A surface built from methionines, alanines and other aliphatic residues, interspersed with polar and charged groups, poses a double problem of recognition. A binder must cover the nonpolar patches closely while finding partners for the polar groups it takes out of water. The largely helical site considered here belongs to a flowering-plant (Mesangiospermae) protein annotated as a G-protein coupled receptors family 2 profile 2 domain-containing protein.

The target sequence is: MATVLSLHDRGILTAVNSGASSLSFVGSGFIVLCYSLFKELRKFSFKLVFYLSLSDMLCSFFNMVGDPSKGFFCYAQGYTTHFFCVASFLWTTTIAFTLHRTVVRHKTDVEDLEAIFHLYVWGTSLVMTVIRSIGNDHTHLGAWCWAQTGRTGKAIHFITFYVPLWGAILYNGFTYFQVIRMLNNATRMAVGMSDRAYQFDSRTDTKALNRWGYYPLILIGSWAFGTINRIHDFIEPGHKIFWLTFLDVGTAGLMGLFNSIAYGLNASVRRAISERLELFWPERLKRWFPNSSRHRNQQQQSELVSLKVQDQQ

The starting design, a three-helix minibinder of 68 residues, is: DMEAVAIGLNRRLIALKSALREHPEDAEEIEAAIAETEKYIETVSNYIRHEGDPEEVKLLEQAFKMLQ

Co-folded model of the target and the binder:
């Protein structure tokens, strides 16, 4: 190896990888558990989030093994993390596609496409992993055992992972931008006819729109340093940068945690949890998790009855 | 809150249908505005179905049918 990371530096990188992957495993696993236990969360849109979280959970699990010292286990870790990480960001594209198809294109047949989503995600992940396996030797790169050493192997790794990743980022960004613009246009049209404006509370609408703006940023934040590190390693293979590798490993390992927070901890999940906590300790926990779903339904029903009365006049 | 947006859009649709009855000389413009409003009602309704609790979605859909 032309560049040497000290045993101390490798120890730090392994600890960072294990710590970040442990957080992602816990976050992703929590969302998987919520989907499995709470029947009210089992709608198609959250089913895609379940598949995303399952992929992140499995990627994080195999990544937590650390730095196996021997060939077969080293290869197995590298290939399983490649497979499930590619599956993870491809599931984010299915979530974006489903929202766009439903909201912008007004098509309601998204549940019929589930089999196609599985073929797309697992098929593409498998193909990319198989093509990556054509690379020759691997070396230990701190916590990451599957790094390729030849220029051809590094190019194949970049093409099979980072090229599809940046494709997914661009697709998600464009798609969520279109959805946000459509909903903003609907909101502006509605404001002209509502009982004056602050009841549409831009804070509520801004929260929903800000949340979707974060989705492409998760992938950027998780993999920007990794992308830079791969390009640098391709150009100058004899010189490894510790701080860049530290950020690469850390942010990549946290992808599952970021996804579980952004996609998984939506209003429906928080509501389901607060309802269960009310059954155990309703008075103490009401201060932390206020239950507003019943009041909102009553308020909405009252408003619709008012519109019916107004229309009949 | 997208439920409130849906209510506002239905108010606009009701007002435009009333305006069409009162001002038939402007029918082409009013009918275009009705079509645009119906498009955004469908957009918001599909978003609510996509994100909403199935029970709340059914209740809201029943209420919209009564307004139509």
């Amino acid at each position: 190896m032309a560049t040497v990371l000290s045993l101390h530096d490798r120890g730090i990188l392994t600890a960072v990888n294990s710590g970040a992957s442990s957080l992602s495993f816990v976050g992703s696993g929590f969302i998987v558990l919520c989907y499995s236990l709470f029947k009210e969360l089992r709608k198609f849109s959250f089913k895609l989030v379940f598949y995303l979280s399952l992929s992140d959970m499995l990627c994080s699990f195999f990544n937590m093994v650390g730095d196996p010292s021997k060939g077969f286990f080293c290869y197995a870790q590298g290939y399983t993390t490649h497979f499930f990480c590619v599956a993870s960001f491809l599931w984010t594209t299915t979530i974006a596609f489903t929202l766009h198809r439903t909201v912008v294109r007004h098509k309601t047949d998204v549940e019929d496409l589930e089999a196609i989503f599985h073929l797309y995600v697992w098929g593409t992940s498998l193909v990319m992993t198989v093509i990556r396996s054509i690379g020759n030797d691997h070396t230990h790169l701190g916590a990451w055992c599957w790094a390729q050493t030849g220029r051809t192997g590094k190019a194949i790794h970049f093409i099979t992972f980072y090229v599809p990743l940046w494709g997914a980022i661009l697709y998600n960004g464009f798609t969520y931008f279109q959805v946000i613009r459509m909903l903003n246009n609907a909101t502006r049209m509605a404001v002209g006819m509502s009982d004056r404006a602050y009841q549409f509370d831009s804070r509520t609408d801004t929260k929903a729109l800000n949340r979707w703006g974060y989705y492409p940023l998760i992938l950027i934040g998780s993999w920007a340093f990794g992308t830079i590190n791969r390009i640098h390693d391709f150009i100058e293979p004899g010189h490894k940068i510790f701080w860049l590798t530290f950020l690469d490993v850390g942010t990549a390992g946290l992808m599952g945690l970021f996804n579980s927070i952004a996609y998984g901890l939506n209003a429906s999940v928080r509501r389901a949890i607060s309802e269960r906590l009310e059954l155990f300790w309703p008075e103490r926990l009401k201060r932390w998790f206020p239950n507003s779903s019943r009041h909102r339904n009553q308020q909405q029903q009252s408003e619709l009855v008012s519109l019916k009365v107004q229309d009949q006049q | 809150d997208m439920e409130a947006v849906a209510i506002g859009l239905n108010r606009r649709l009701i007002a435009l249908k009333s305006a069409l009855r009162e001002h038939p000389e402007d029918a082409e413009e009013i009918e275009a505005a009705i079509a645009e409003t119906e498009k955004y009602i469908e957009t918001v309704s599909n978003y609510i179905r996509h994100e909403g609790d199935p029970e709340e979605v059914k209740l809201l859909e029943q209420a919209f049918k009564m307004l139509q």

All structures and binding effects described here are model predictions, and experiments might show otherwise. Each design is made from, and compared with, the baseline, meaning the best sequence up to that point.

The first design combines Y40->F and A63->L. Y40, in binder helix 2, lies against target M182, N185, A186 and M189, while A63 in helix 3 has no lasting contact. The pair is predicted to bind far more weakly, and no reliable bound arrangement emerges. The tyrosine hydroxyl may matter, or leucine may fit poorly, but the two effects cannot be separated.

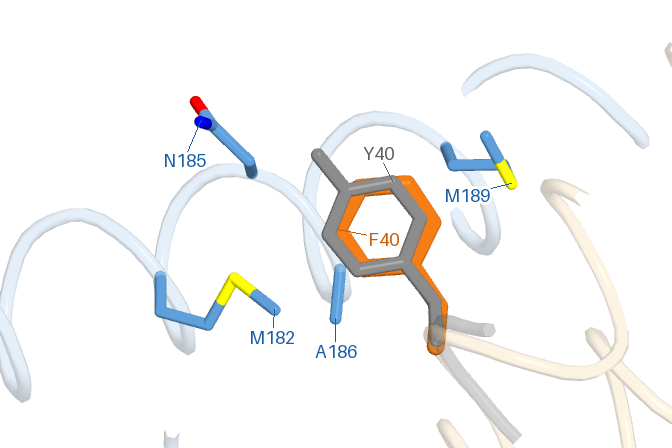
Y40->F is shown beside target M182, N185, A186 and M189, with the old side chain gray, the new one orange and target residues blue. Throughout, dashed lines are the polar contacts of just the one model drawn; the text follows the consensus of the predictions, so the two can differ.

E51->K and E56->R reverse two charges. E51, at the end of helix 2, makes a backbone hydrogen bond to target K43, and E56 in helix 3 has no consistent partner. Together they are expected to reduce affinity greatly. The complex cannot be modelled with confidence, so repulsion between the added positive charge and target residues such as K43 is only a possible explanation.

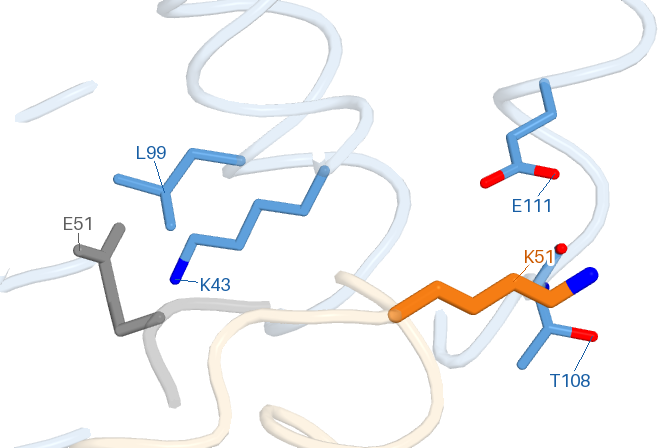
E51->K is overlaid on the earlier design's pose, near target K43, L99, T108 and E111.

H50->F alters a helix 2 residue that rests against target S45, T98 and L99 and forms backbone hydrogen bonds to K43 and S45. The substitution is predicted to be tolerated, with no gain, and is not kept. Phenylalanine meets the same three residues and retains the bond to target K43, while binder E51 gains contact with target W212. Either ring apparently covers this patch adequately.

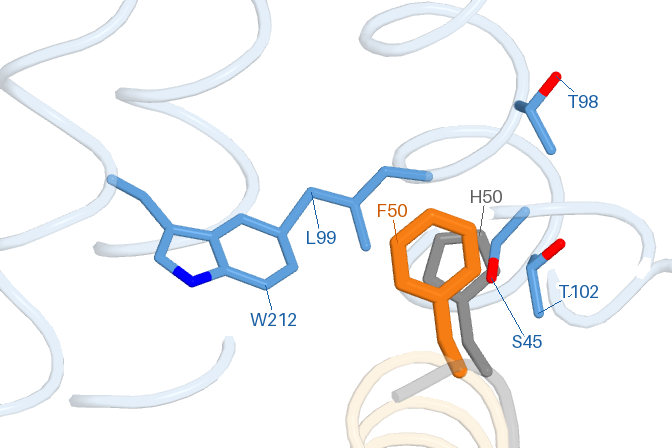
H50->F appears among target S45, T98, L99, T102 and W212.

R11->K and L60->K place lysines in helices 1 and 3. R11 only grazes target M193, and L60 makes no sustained contact. This design is predicted to bind much worse, with no dependable placement on the target. The original contacts do not explain the loss, although a charge in place of leucine could disturb the binder's own helical packing.

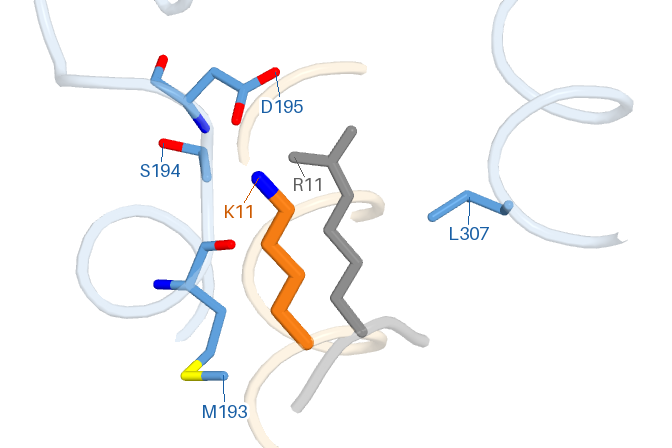
R11->K is superimposed on the earlier design's pose, with target M193, S194, D195 and L307.

G52->P changes the loop after helix 2, where glycine makes a backbone hydrogen bond to target K43. The substitution is predicted to be severely damaging, leaving no well-defined complex. Proline restricts the backbone and lacks an amide hydrogen, so it probably cannot support the turn that glycine allows here.

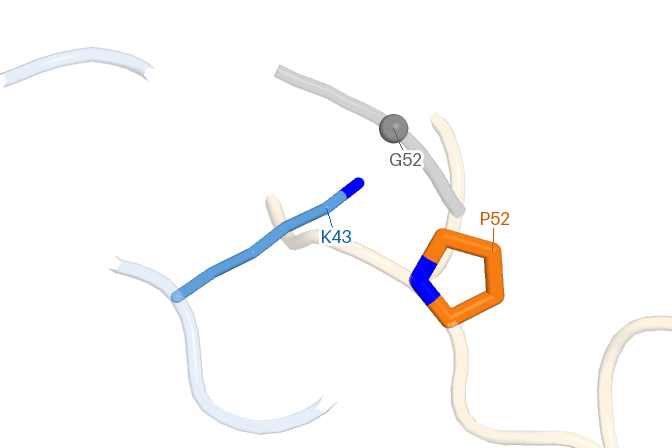
G52->P is laid over the earlier design's pose, next to target K43.

At the binder's amino terminus, D1->K replaces a residue with a backbone hydrogen bond to target D205. Affinity is expected to stay about the same, and the baseline stands. Lysine finds no regular partner, while binder E51 again reaches target W212. The terminal hydrogen bond seems to contribute little.

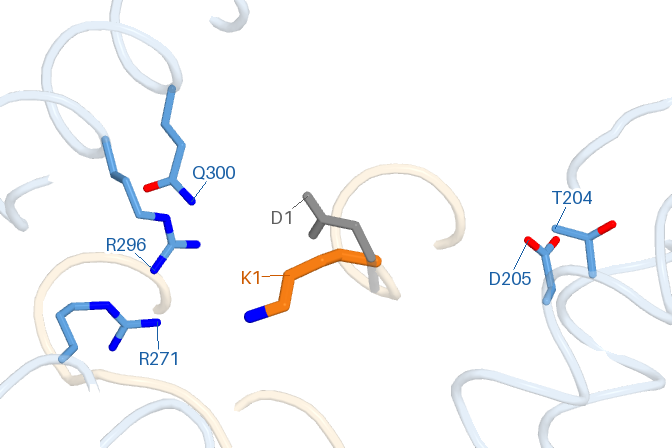
D1->K is drawn with target T204, D205, R271, R296 and Q300.

Another design pairs H50->F with A63->F, changing the histidine beside target S45, T98 and L99 and an alanine without a stable contact. It is predicted to bind about as well as the baseline, and neither substitution is retained. F50 preserves the histidine's contacts, and F63 reaches target L304 and K308. Binder E56 and M66 gain target Q300 and K308, respectively, while binder Y47 loses target V103. A wider footprint thus need not raise predicted affinity.

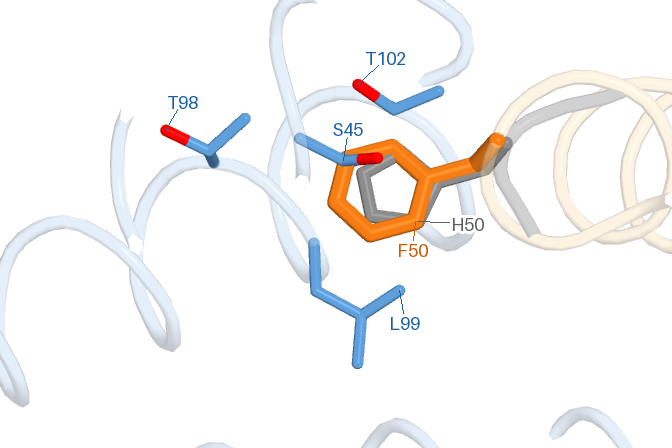
H50->F is seen against target S45, T98, L99 and T102.

E36->L and G52->E replace a helix 2 glutamate touching target M189 and the loop glycine bonded to target K43. The combination is expected to reduce affinity sharply, and its bound geometry is uncertain. Leucine's part is unknown, but the result agrees with G52->P in suggesting that the loop needs glycine's conformational freedom.

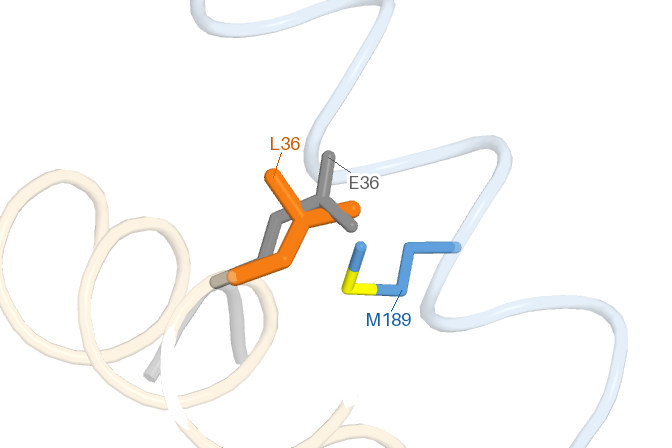
E36->L is placed on the earlier design's pose, beside target M189.

E3->M removes a charge from helix 1, at a position with no persistent target contact. This design is predicted to bind more tightly and replaces the start as the baseline. M3 lies against target Q300. Elsewhere, binder I14 meets target L307, and binder D53 and E55 hydrogen-bond to target S268 and N297, respectively. A flexible, uncharged side chain may help the binder settle against the target's carboxy-terminal helical region.

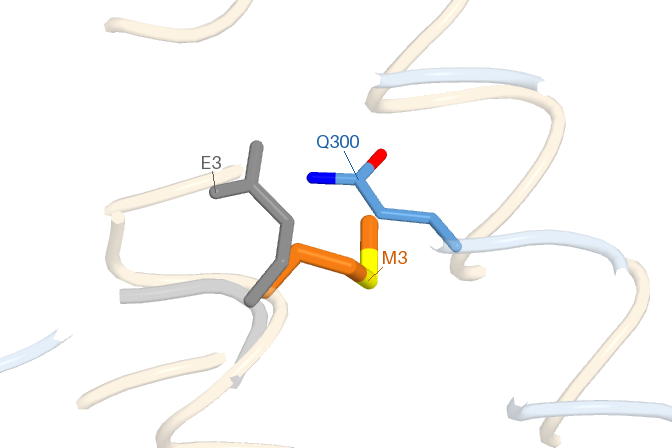
E3->M is shown with target Q300.

G8->N and K39->F are introduced together. G8 in helix 1 merely brushes target A190 and M193, and K39 in helix 2 leans on target M182. The pair is predicted to be advantageous, and both join M3 in the baseline. N8 makes fuller contact with target A190, and F39 spans target H106 and M182. Binder N10 gains target L307 and binder R11 hydrogen-bonds to target S306, though binder T43 loses target V103. An aromatic ring plausibly suits histidine and methionine neighbours, and asparagine may fill a gap, but neither can be credited alone.

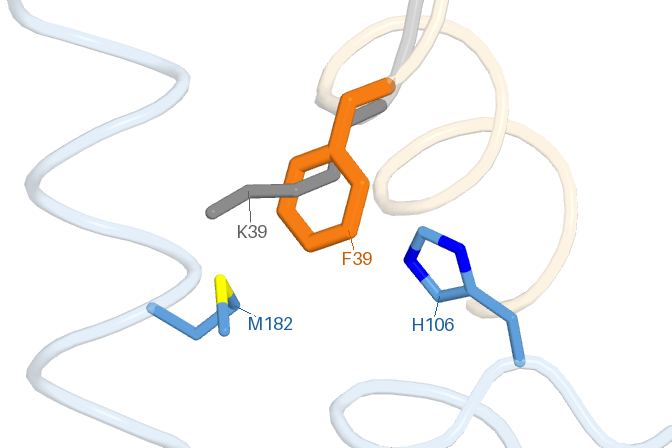
K39->F appears alongside target H106 and M182.

R11->N and D53->Q exchange charged groups for neutral amides. R11 now hydrogen-bonds to target S306 and lies along L307 and Q310. D53, in the loop, hydrogen-bonds to target S268 and forms salt bridges with R271 and R296. The design is predicted to bind worse and is set aside. N11 touches target A197 instead, and Q53 keeps the hydrogen bond but neither salt bridge. Among other shifts, binder N10 and E55 lose target L307 and N297. Lost reach at position 11, lost charge pairing at 53, or both could be responsible.

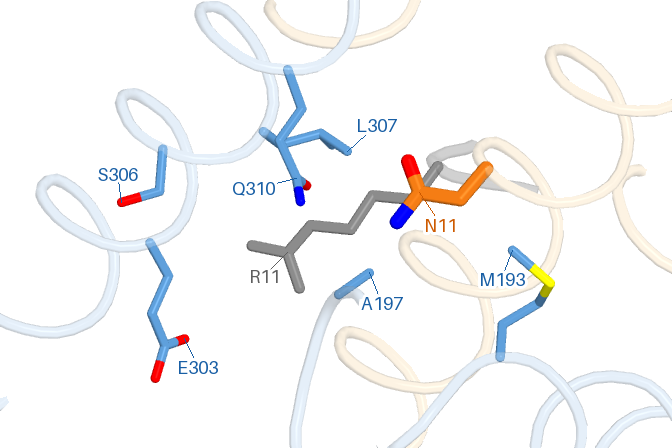
R11->N is drawn among target M193, A197, E303, S306, L307 and Q310.

A63->M lengthens a helix 3 side chain that now just skims target L304. The substitution is expected to enhance affinity and is carried forward. M63 contacts target L304 and L307, and binder Y47 adds target L99. Methionine probably adapts well to the two leucines. Bulk alone may not suffice, since the designs containing L63 and F63 bring no predicted gain, although both have a second substitution and an earlier baseline.

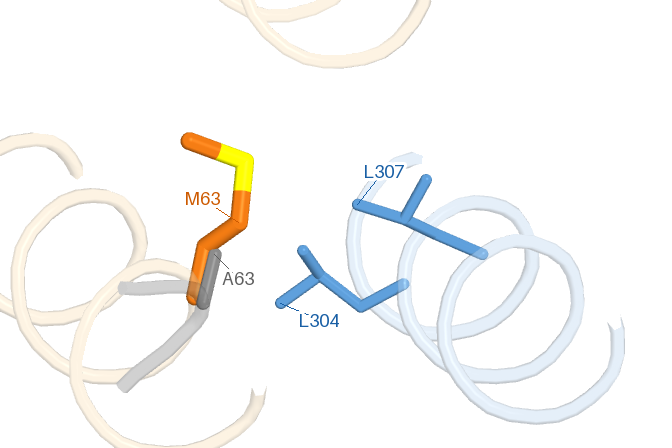
A63->M is shown facing target L304 and L307.

D1->E and E51->V alter the terminal residue, now in glancing contact with target Q300, and the glutamate with a backbone bond to target K43. The pair is predicted to be tolerated without benefit, so the baseline is unchanged. E1 forms a salt bridge with target R296, and V51 rests on target W212. Binder Y47 also hydrogen-bonds to that tryptophan, and binder R49 and H50 take over backbone bonding to target K43, while binder D53 loses its bond to target S268. These exchanges may roughly cancel.

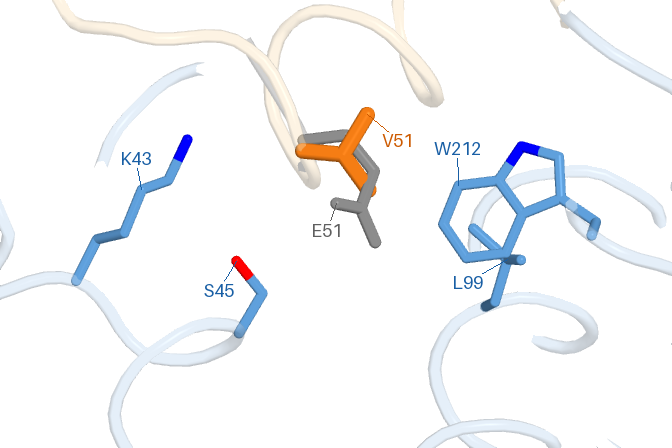
E51->V is seen with target K43, S45, L99 and W212.

L59->Y replaces a helix 3 leucine nestled against target Q300, Q301 and L304. The design is predicted to bind neither better nor worse and is not adopted. Tyrosine still touches target Q300 and L304 and hydrogen-bonds to the Q300 backbone, but it gives up Q301, and binder M3 loses its contact with Q300. The new bond may only repay the lost packing.

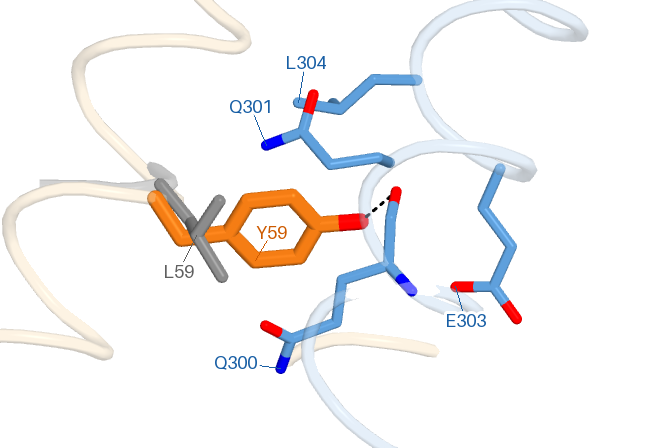
L59->Y is drawn beside target Q300, Q301, E303 and L304.

The best design overall carries E3->M, G8->N, K39->F and A63->M, and is predicted to bind far more tightly than the start.

Its sequence is: DMMAVAINLNRRLIALKSALREHPEDAEEIEAAIAETEFYIETVSNYIRHEGDPEEVKLLEQMFKMLQ

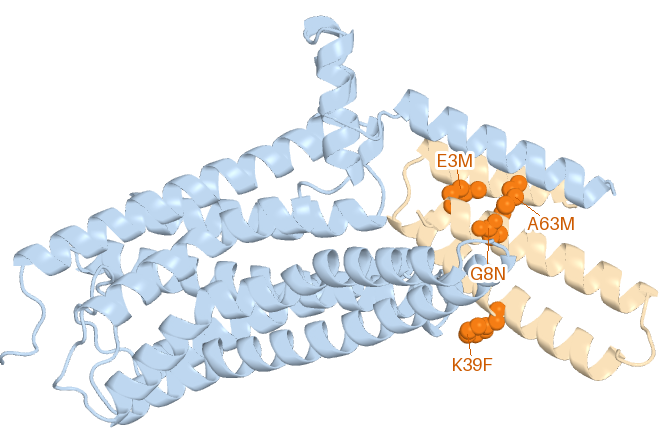
The whole final complex shows the target in pale blue, the binder in pale orange and the side chains that differ from the start as orange spheres.

The predictions favor a binder that covers the target's nonpolar surfaces with all three helices. Binder F39, Y40, T43 and Y47 lie across the region around target V103, H106 and M182, while binder V5, N8, L9 and R12 cover the stretch around target M189 and A190. Methionine is favored at binder positions 3 and 63, facing target Q300, L304 and L307, and N8 and F39 are supported as a pair. Either histidine or phenylalanine serves at position 50.

For the polar contacts, the predictions favor glycine at binder position 52 beside target K43. On evidence from paired substitutions, they also favor keeping Y40, a long arginine at 11 reaching target S306 and Q310, and an aspartate at 53 facing target R271 and R296. They argue against proline at 52, positive charges at both 51 and 56, and lysines at both 11 and 60, and they show little return from new contacts that displace existing ones.